Interviewer: The target is a DUF1566 domain-containing protein from Gammaproteobacteria: MFTNSPSKIALHSLGGSVNNGFTQEIGTSGPAGDFFWFTRENASRLCATYGNESLAGRTNWRLATKNELKLELFNTYGNMFNARGWPVRLSYWSSTSRGPGFLNASLKNGNEGASMGEEELYASCVSVP

The starting antibody Fv, numbered sequentially along its heavy (HC) and light (LC) chains, is: VH: QVQLLESGAELARPGASVKLSCKASGYTFPNDRAQWVRQRPGQGLEWIGAIQLDSGFTRYSQKFKGKATLTADTSSSTASMQLSSLASEDSAVYYCARLSYNGEYWGQGTSVTVSS VL: DIQMTQSPSSLSASLGGKVTITCKANQDVKKYVAWYQHKPGKGPRLLIYYADVLNSGISSRFSGSGSGRDYSFSISNLEPEDAATYYCLQYTKGRMTFGGGTKLEIK

Predicted complex (target, then binder):
């Protein structure tokens, strides 16, 4: 089970979490609204918050790996805004390290790359039974 | 093997603009972070700014806001920097760098000379 | 913006020796410090990141340490190829700042 990057409204209804800011989606690369973005550290903290709050009855939430984002989401469904209404204006953090940074993946077009940990990307948490 | 190919040397008059480019070759993951650094004659390295190639999000050193404009083209894996309102103090070697799927890579440097 | 004060600005050392270079930030940079080697006519080369992590392919003669505002970089068993200018770089919060650099000469 995967989560998208939370909207400002959705995260507020969960009691909040550490985050770094938000960007506006306008209906072209995501549903209209404000969606939080995170540093790499805070992306991991989001997933820990989901576990502590037992989101969807699960306590084992973690940040997705690059392969989980690429293979299980993008390669399976394509553009995740089109497929599931996810915000995809920004790339998503992964837990996969690469030198001084971490691998990222676009859920818009499947492109991969690397970002420094203090950069500002979306987060997807995953829970595996 | 990954290589960063920077555009050629530039000669400019004061007040002009130049556009430098940095194209990656030898890999297929263009969703990287690119950055620009300069070195003036006899001076140390100065960080100019960075761009996330996929989103187009930019960060600039405060000193270079209004001087530098970073753009990217992910389809060609090219990062570009426009330097505007050139002055003699902008004469320098300009380096591009990429944090990529395969690691960190640096270009060879592009010389910009501003003279009347 | 964050300032990095690098010391010394230059030094000279003998083959086989050891040198240490320091950087002090004007605020906590949370170990987001990198060290670069720069030689004339070449692009900078990443040696150390996250204060103390050796970059892939870099000799273990290079090392780093530090936390908070205070960071150190050392080269042991100096070789002629180590003659270069060395820079610290803070990379917190999406904006980066180089230290002033240290020119190392091998005598």

Designer: None of these binders has been made or tested; structures and binding effects alike are predictions.

Interviewer: The first round makes HC F57→K and LC K93→N. The phenylalanine rests against target L90, and the old lysine grazes target E118. Does the variant bind more tightly than the start?

Designer: Yes, it is predicted to bind far more tightly, and becomes the baseline. HC K57 forms a salt bridge with target E120, which HC R59 gives up, while HC R33 gains one with target E118. LC N93 stays peripheral. Positive charge plausibly suits this acidic loop, though neither substitution is tried alone.

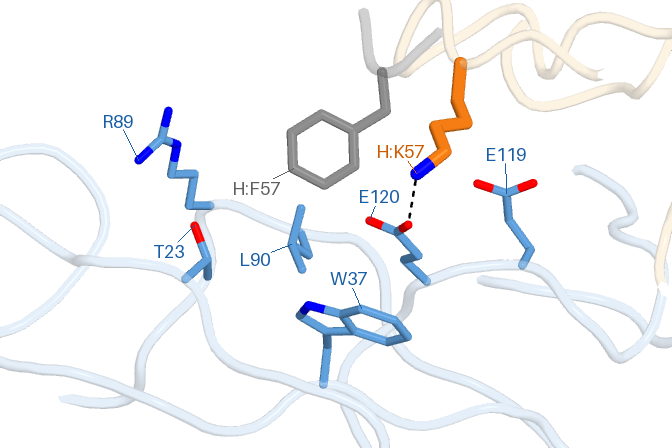
HC F57→K, old side chain gray and new orange, with target residues including L90, E119 and E120 in blue. The close-ups each come from a single predicted structure, whose polar contacts are dashed; the text goes by what most predictions agree on, which may be fewer bonds.

Interviewer: Next come HC Q52→R and HC L99→Y. The glutamine hydrogen-bonds to target S115 and the A114 backbone; the leucine touches target A114 and M116. Is this a stronger binder than the baseline?

Designer: No, it is predicted to be about equivalent, so the baseline stays. HC R52 adds a salt bridge to target E119, and HC Y99 hydrogen-bonds to the target backbone at R98 and G101. Losses elsewhere, including the bridge from HC R59 to target E118, may offset these gains.

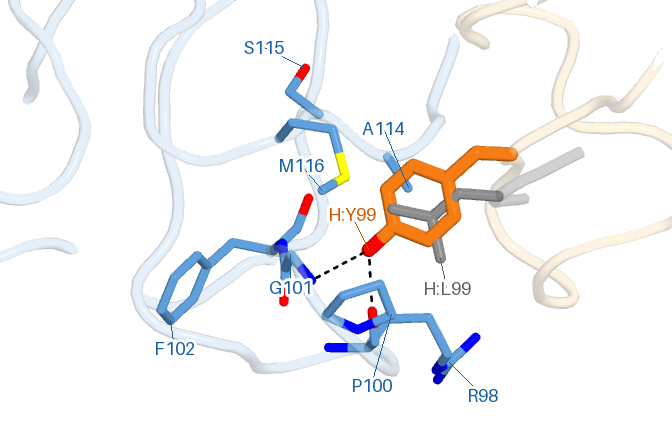
HC L99→Y with target R98, P100, G101 and M116.

Interviewer: Take HC N31→R and LC Y91→R. The asparagine hydrogen-bonds to target S91, N104 and nearby backbone; the tyrosine lies against target P100 and M116. Do these reduce affinity?

Designer: Yes, predicted affinity falls sharply. The variant has no reliable placement, so its contacts cannot explain why. Arginine may be too long for the asparagine's polar network, or too charged for the tyrosine's nonpolar neighbours.

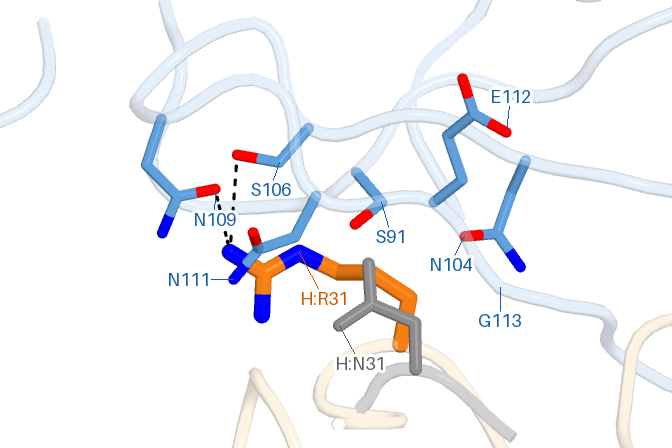
HC N31→R with target S91, N104, N111 and E112.

Interviewer: I'm curious about HC S55→G, HC L99→Q, LC Y49→W and LC Y91→G. The serine brushes target E119, while the leucine and tyrosines together cover target G99, P100, A114 and M116. Is the target held more firmly?

Designer: No, far less firmly in the prediction, with no trustworthy binding arrangement. Removing a ring and making the leucine polar could undermine nonpolar packing, but no single substitution can be blamed.

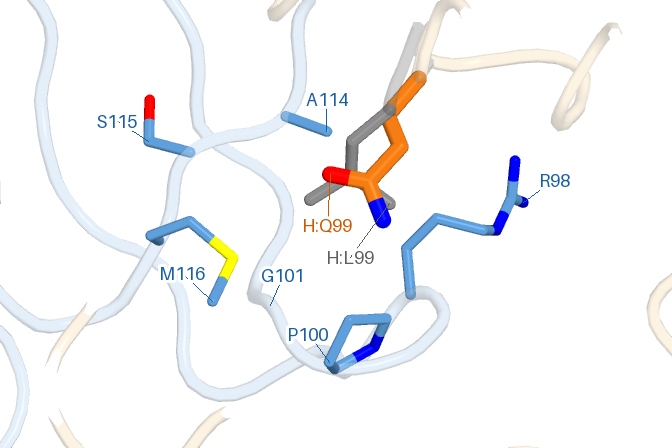
HC L99→Q with target P100, A114 and M116.

Interviewer: Imagine HC F29→Y, HC N31→D, HC D32→E and HC S55→D together. The phenylalanine touches target E112, the asparagine holds its hydrogen-bond network, and the others only skim the target. How would affinity compare?

Designer: Computed affinity is much lower. HC Y29 and HC E32 make no lasting contact, HC D31 loses the hydrogen bonds, and HC D55 sits near target E119. Aspartate lacks asparagine's side-chain donor, and added negative charge probably suits this acidic surface poorly.

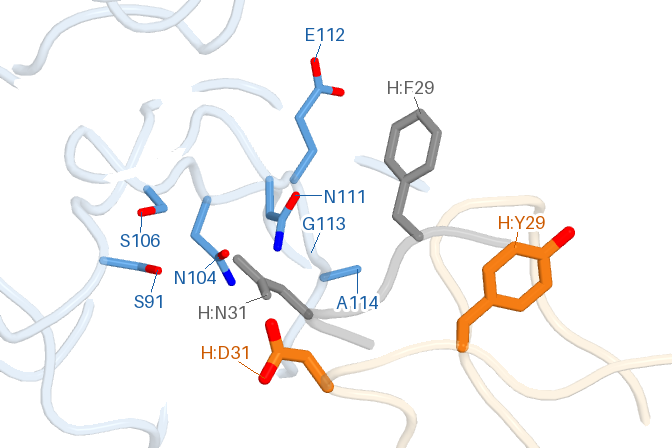
HC N31→D and HC F29→Y with target S91, N104 and E112.

Interviewer: This round combines HC L99→Y, HC S100→N, LC Y32→E and LC T92→Y. The leucine meets target A114 and M116, the serine grazes target R98 and A114, and neither LC residue has a steady contact. Is binding tighter?

Designer: Yes, it is modelled as tighter, and all four enter the baseline. The binder shifts, and HC Y99 fits between target R98–G101 and A114–M116, hydrogen-bonding to the backbone of target R98 and F102. HC N100 remains marginal. LC Y92 meets target E41, while LC E32 touches target F102 despite lying near that same glutamate. Some contacts from HC 29–31 disappear.

Tyrosine's ring and hydroxyl seem well matched to HC 99, but its earlier appearance brings no net gain, so the accompanying substitutions probably matter.

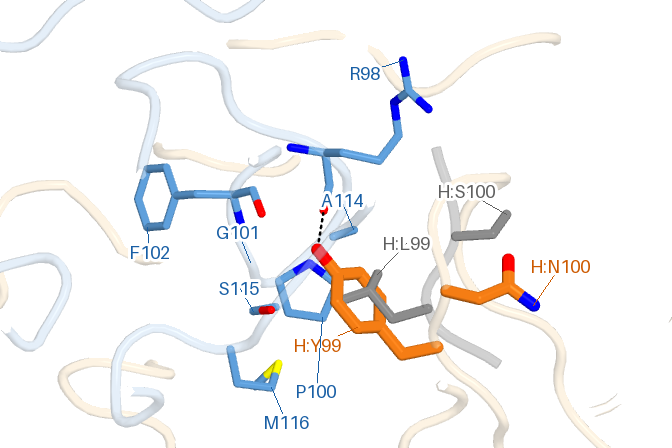
HC L99→Y and HC S100→N with target R98, P100, F102 and A114.

Interviewer: Now HC R33→P and LC Y92→W. The arginine touches target M116 and pairs with E118; the tyrosine contacts target E41. Is this binder stronger?

Designer: No, it is expected to be far weaker. The binder moves, with HC P33 against target A114–M116 but without the salt bridge. LC W92 finds no stable partner, and HC Y99 loses target S115 and M116. Lost charge pairing, proline's backbone constraint or tryptophan's bulk could each contribute.

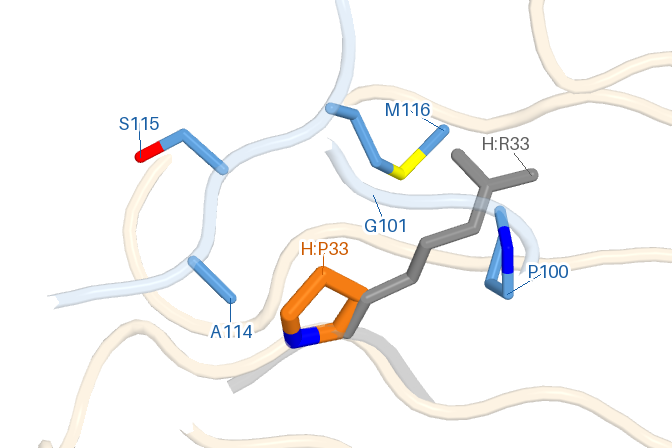
HC R33→P with target A114, S115 and M116, the old binder laid onto the new pose.

Interviewer: Consider LC Y49→W and LC Y50→S. The first tyrosine lies along target S97–G99, the second against target S97 and F102. Does affinity drop?

Designer: Yes, predicted affinity decreases. LC W49 still reaches the loop, but LC S50 has no steady contact, and neighbouring LC packing against target E41 and F102 is lost. Serine may be too small to support this edge, although the tryptophan could share responsibility.

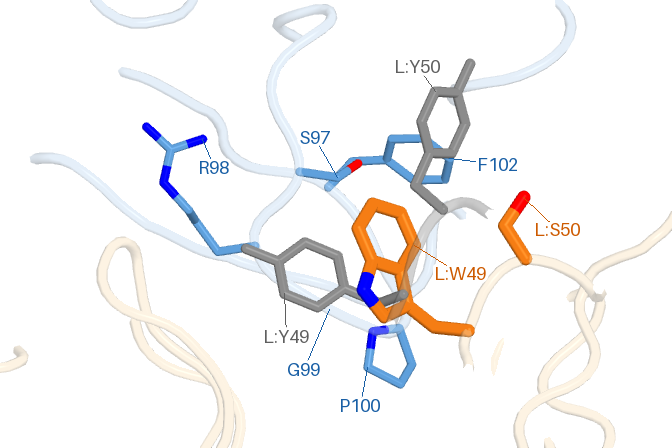
LC Y49→W and LC Y50→S with target S97, G99, P100 and F102.

Interviewer: I'd like your view on HC Y99→L with LC Y91→H. The HC tyrosine links the target's R98–F102 and A114–M116 stretches; the LC one rests on target P100. Is the hold firmer?

Designer: No, the computed hold is much looser. In a shifted pose, HC L99 keeps only target A114, while LC H91 touches target P100 and M116. Leucine cannot replace the hydroxyl's hydrogen bonds, which may matter more here than in the earlier leucine-bearing designs. The histidine's share is unresolved.

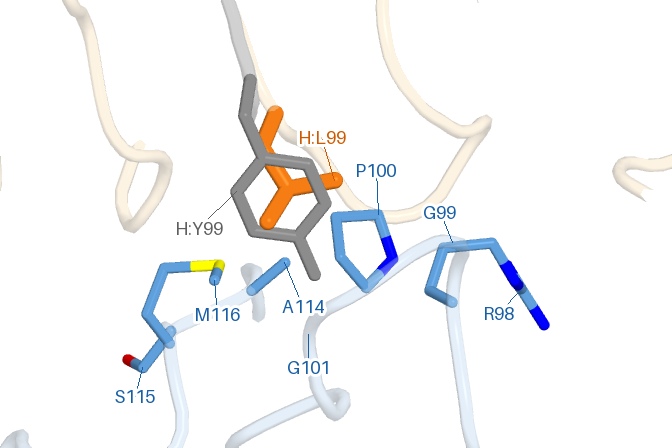
HC Y99→L with target R98, P100, A114 and M116.

Interviewer: Suppose the baseline takes HC Y99→V, LC K30→L, LC E32→F and LC Y91→H. The tyrosines both touch target P100, the lysine pairs with target E41, and the glutamate meets target F102. How does affinity compare?

Designer: It is predicted to be far lower, and no dependable complex emerges. Valine's short reach and the removal of a salt bridge may outweigh any relief of repulsion near target E41.

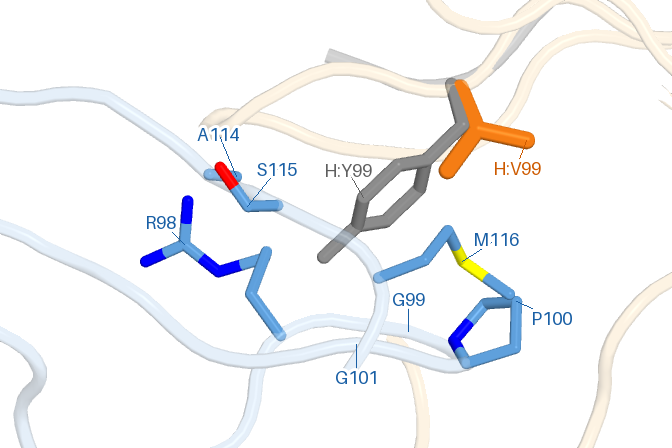
HC Y99→V, laid onto the earlier design's pose, with target R98, P100 and M116.

Interviewer: What about HC Q52→R and LC D52→N? The glutamine now only brushes target E119, and the aspartate has no regular target partner. Does this variant bind more tightly?

Designer: Yes, more tightly by prediction, and it becomes the baseline. HC R52 forms a salt bridge with target E119, HC R33 switches from target E118 to E119, and HC K57 regains its bridge to target E120. LC N52 stays out of contact. Better charge matching seems likely, though the arginine's earlier pairing is neutral and removing the aspartate could also help.

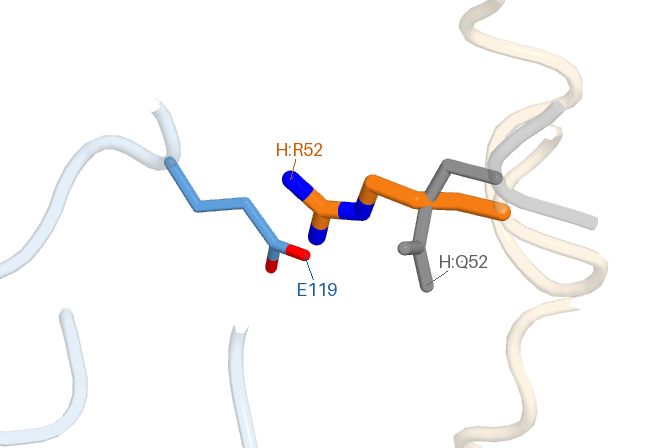
HC Q52→R with target E119.

Interviewer: Next are HC Y99→I and LC Y49→D. The HC tyrosine hydrogen-bonds to the target backbone at R98, G101 and F102; the LC one covers target S97–G99. Is the binder stronger?

Designer: No, it is computed to be much weaker, with its position uncertain. Isoleucine offers no side-chain hydrogen bonds and aspartate little packing surface, so the loop may lose support from both chains.

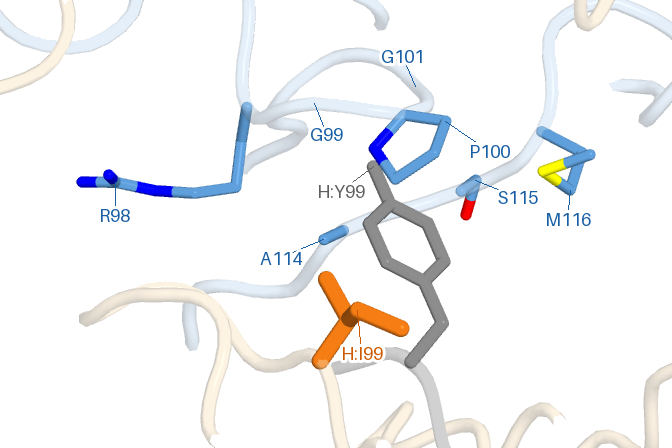
HC Y99→I with target R98, G99, P100 and G101.

Interviewer: Take HC Y99→T, HC N100→L, HC E104→G and LC G94→E. The tyrosine grips that loop and the glutamate touches target P100. The asparagine skims target R98 and A114, the glycine target G117 and E118. Is affinity reduced?

Designer: Yes, modelled affinity drops steeply, leaving no credible structure to inspect. Threonine retains a hydroxyl but probably lacks the reach, and LC E94 could repel target E118.

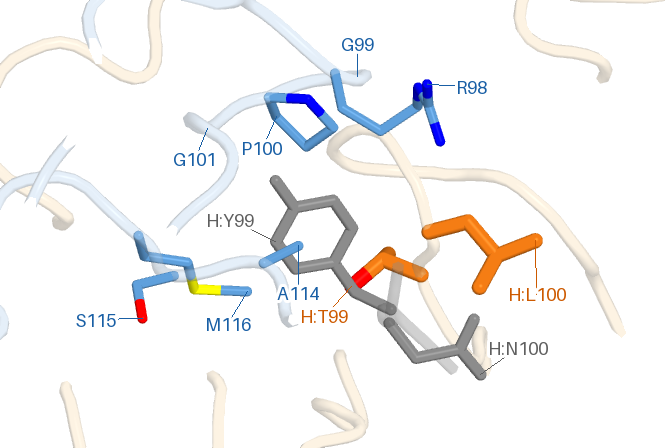
HC Y99→T and HC N100→L, laid onto the earlier design's pose, with target R98, P100 and A114.

Interviewer: I wonder about HC Q35→R, HC N100→Q, LC Y50→N and LC Y91→N. The glutamine touches target M116 and the asparagine is peripheral. LC Y50 meets target S97 and F102, while LC Y91 covers target P100 and hydrogen-bonds to the G99 backbone. Is the target bound more firmly?

Designer: No, far less firmly according to the prediction, which settles on no clear pose. Losing both rings, or placing a charge beside target M116, might explain it.

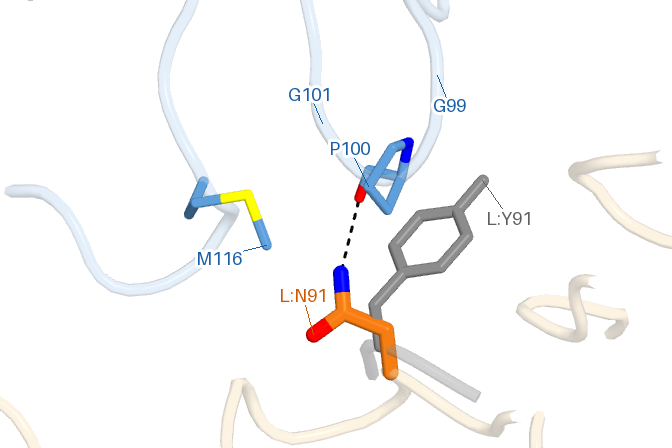
LC Y91→N with target G99, P100, G101 and M116.

Interviewer: Picture HC Y101→D with LC E32→Q. The tyrosine lies against target L103, E112 and G113, hydrogen-bonding to that E112; the LC glutamate touches target F102 near E41. Where would affinity stand?

Designer: Its predicted affinity is far below the baseline's, without a reliable bound structure. Aspartate would remove aromatic packing and bring negative charge toward target E112, plausibly outweighing any benefit from neutralizing LC E32.

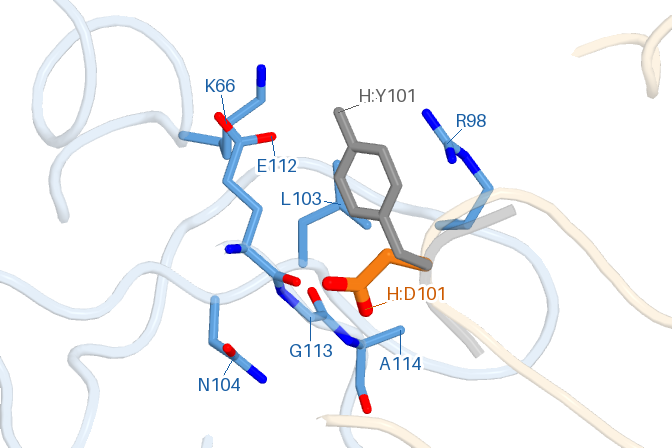
HC Y101→D, laid onto the earlier design's pose, with target R98, L103, E112 and G113.

Interviewer: Which design comes out best?

Designer: The baseline from round eleven, predicted to bind far better than the start. It carries HC Q52→R, F57→K, L99→Y and S100→N, plus LC Y32→E, D52→N, T92→Y and K93→N.

Its sequence is: VH: QVQLLESGAELARPGASVKLSCKASGYTFPNDRAQWVRQRPGQGLEWIGAIRLDSGKTRYSQKFKGKATLTADTSSSTASMQLSSLASEDSAVYYCARYNYNGEYWGQGTSVTVSS VL: DIQMTQSPSSLSASLGGKVTITCKANQDVKKEVAWYQHKPGKGPRLLIYYANVLNSGISSRFSGSGSGRDYSFSISNLEPEDAATYYCLQYYNGRMTFGGGTKLEIK

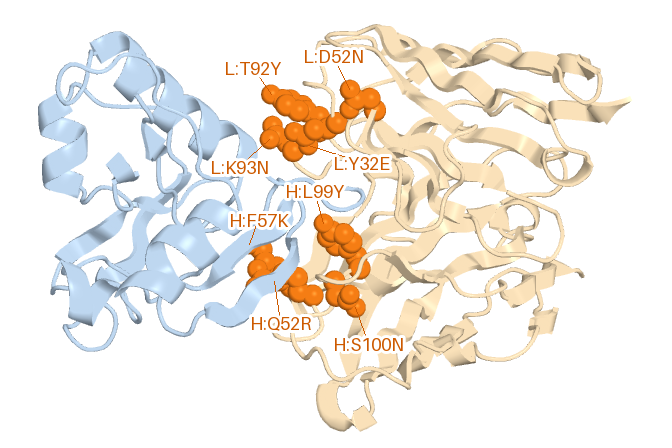
The whole final complex, target pale blue and binder pale orange, with side chains that differ from the start as orange spheres.

Interviewer: What does this target want from a binder?

Designer: The predictions favor aromatic side chains around target S97–F102. HC Y99 is central, combining broad packing with hydrogen bonds to the target backbone. LC Y49, Y50 and Y91 surround the same stretch, and HC Y101 covers target L103 and E112. They also favor positive side chains at HC 33, 52, 57 and 59, facing target E118–E120, and uncharged packing around target M116 from HC Q35, HC A50 and LC M96.

They disfavor replacing those tyrosines with smaller or charged residues, putting proline at HC 33, and adding acids near target E112 or E118–E120. Every round changes several residues, so these preferences are inferred from combinations.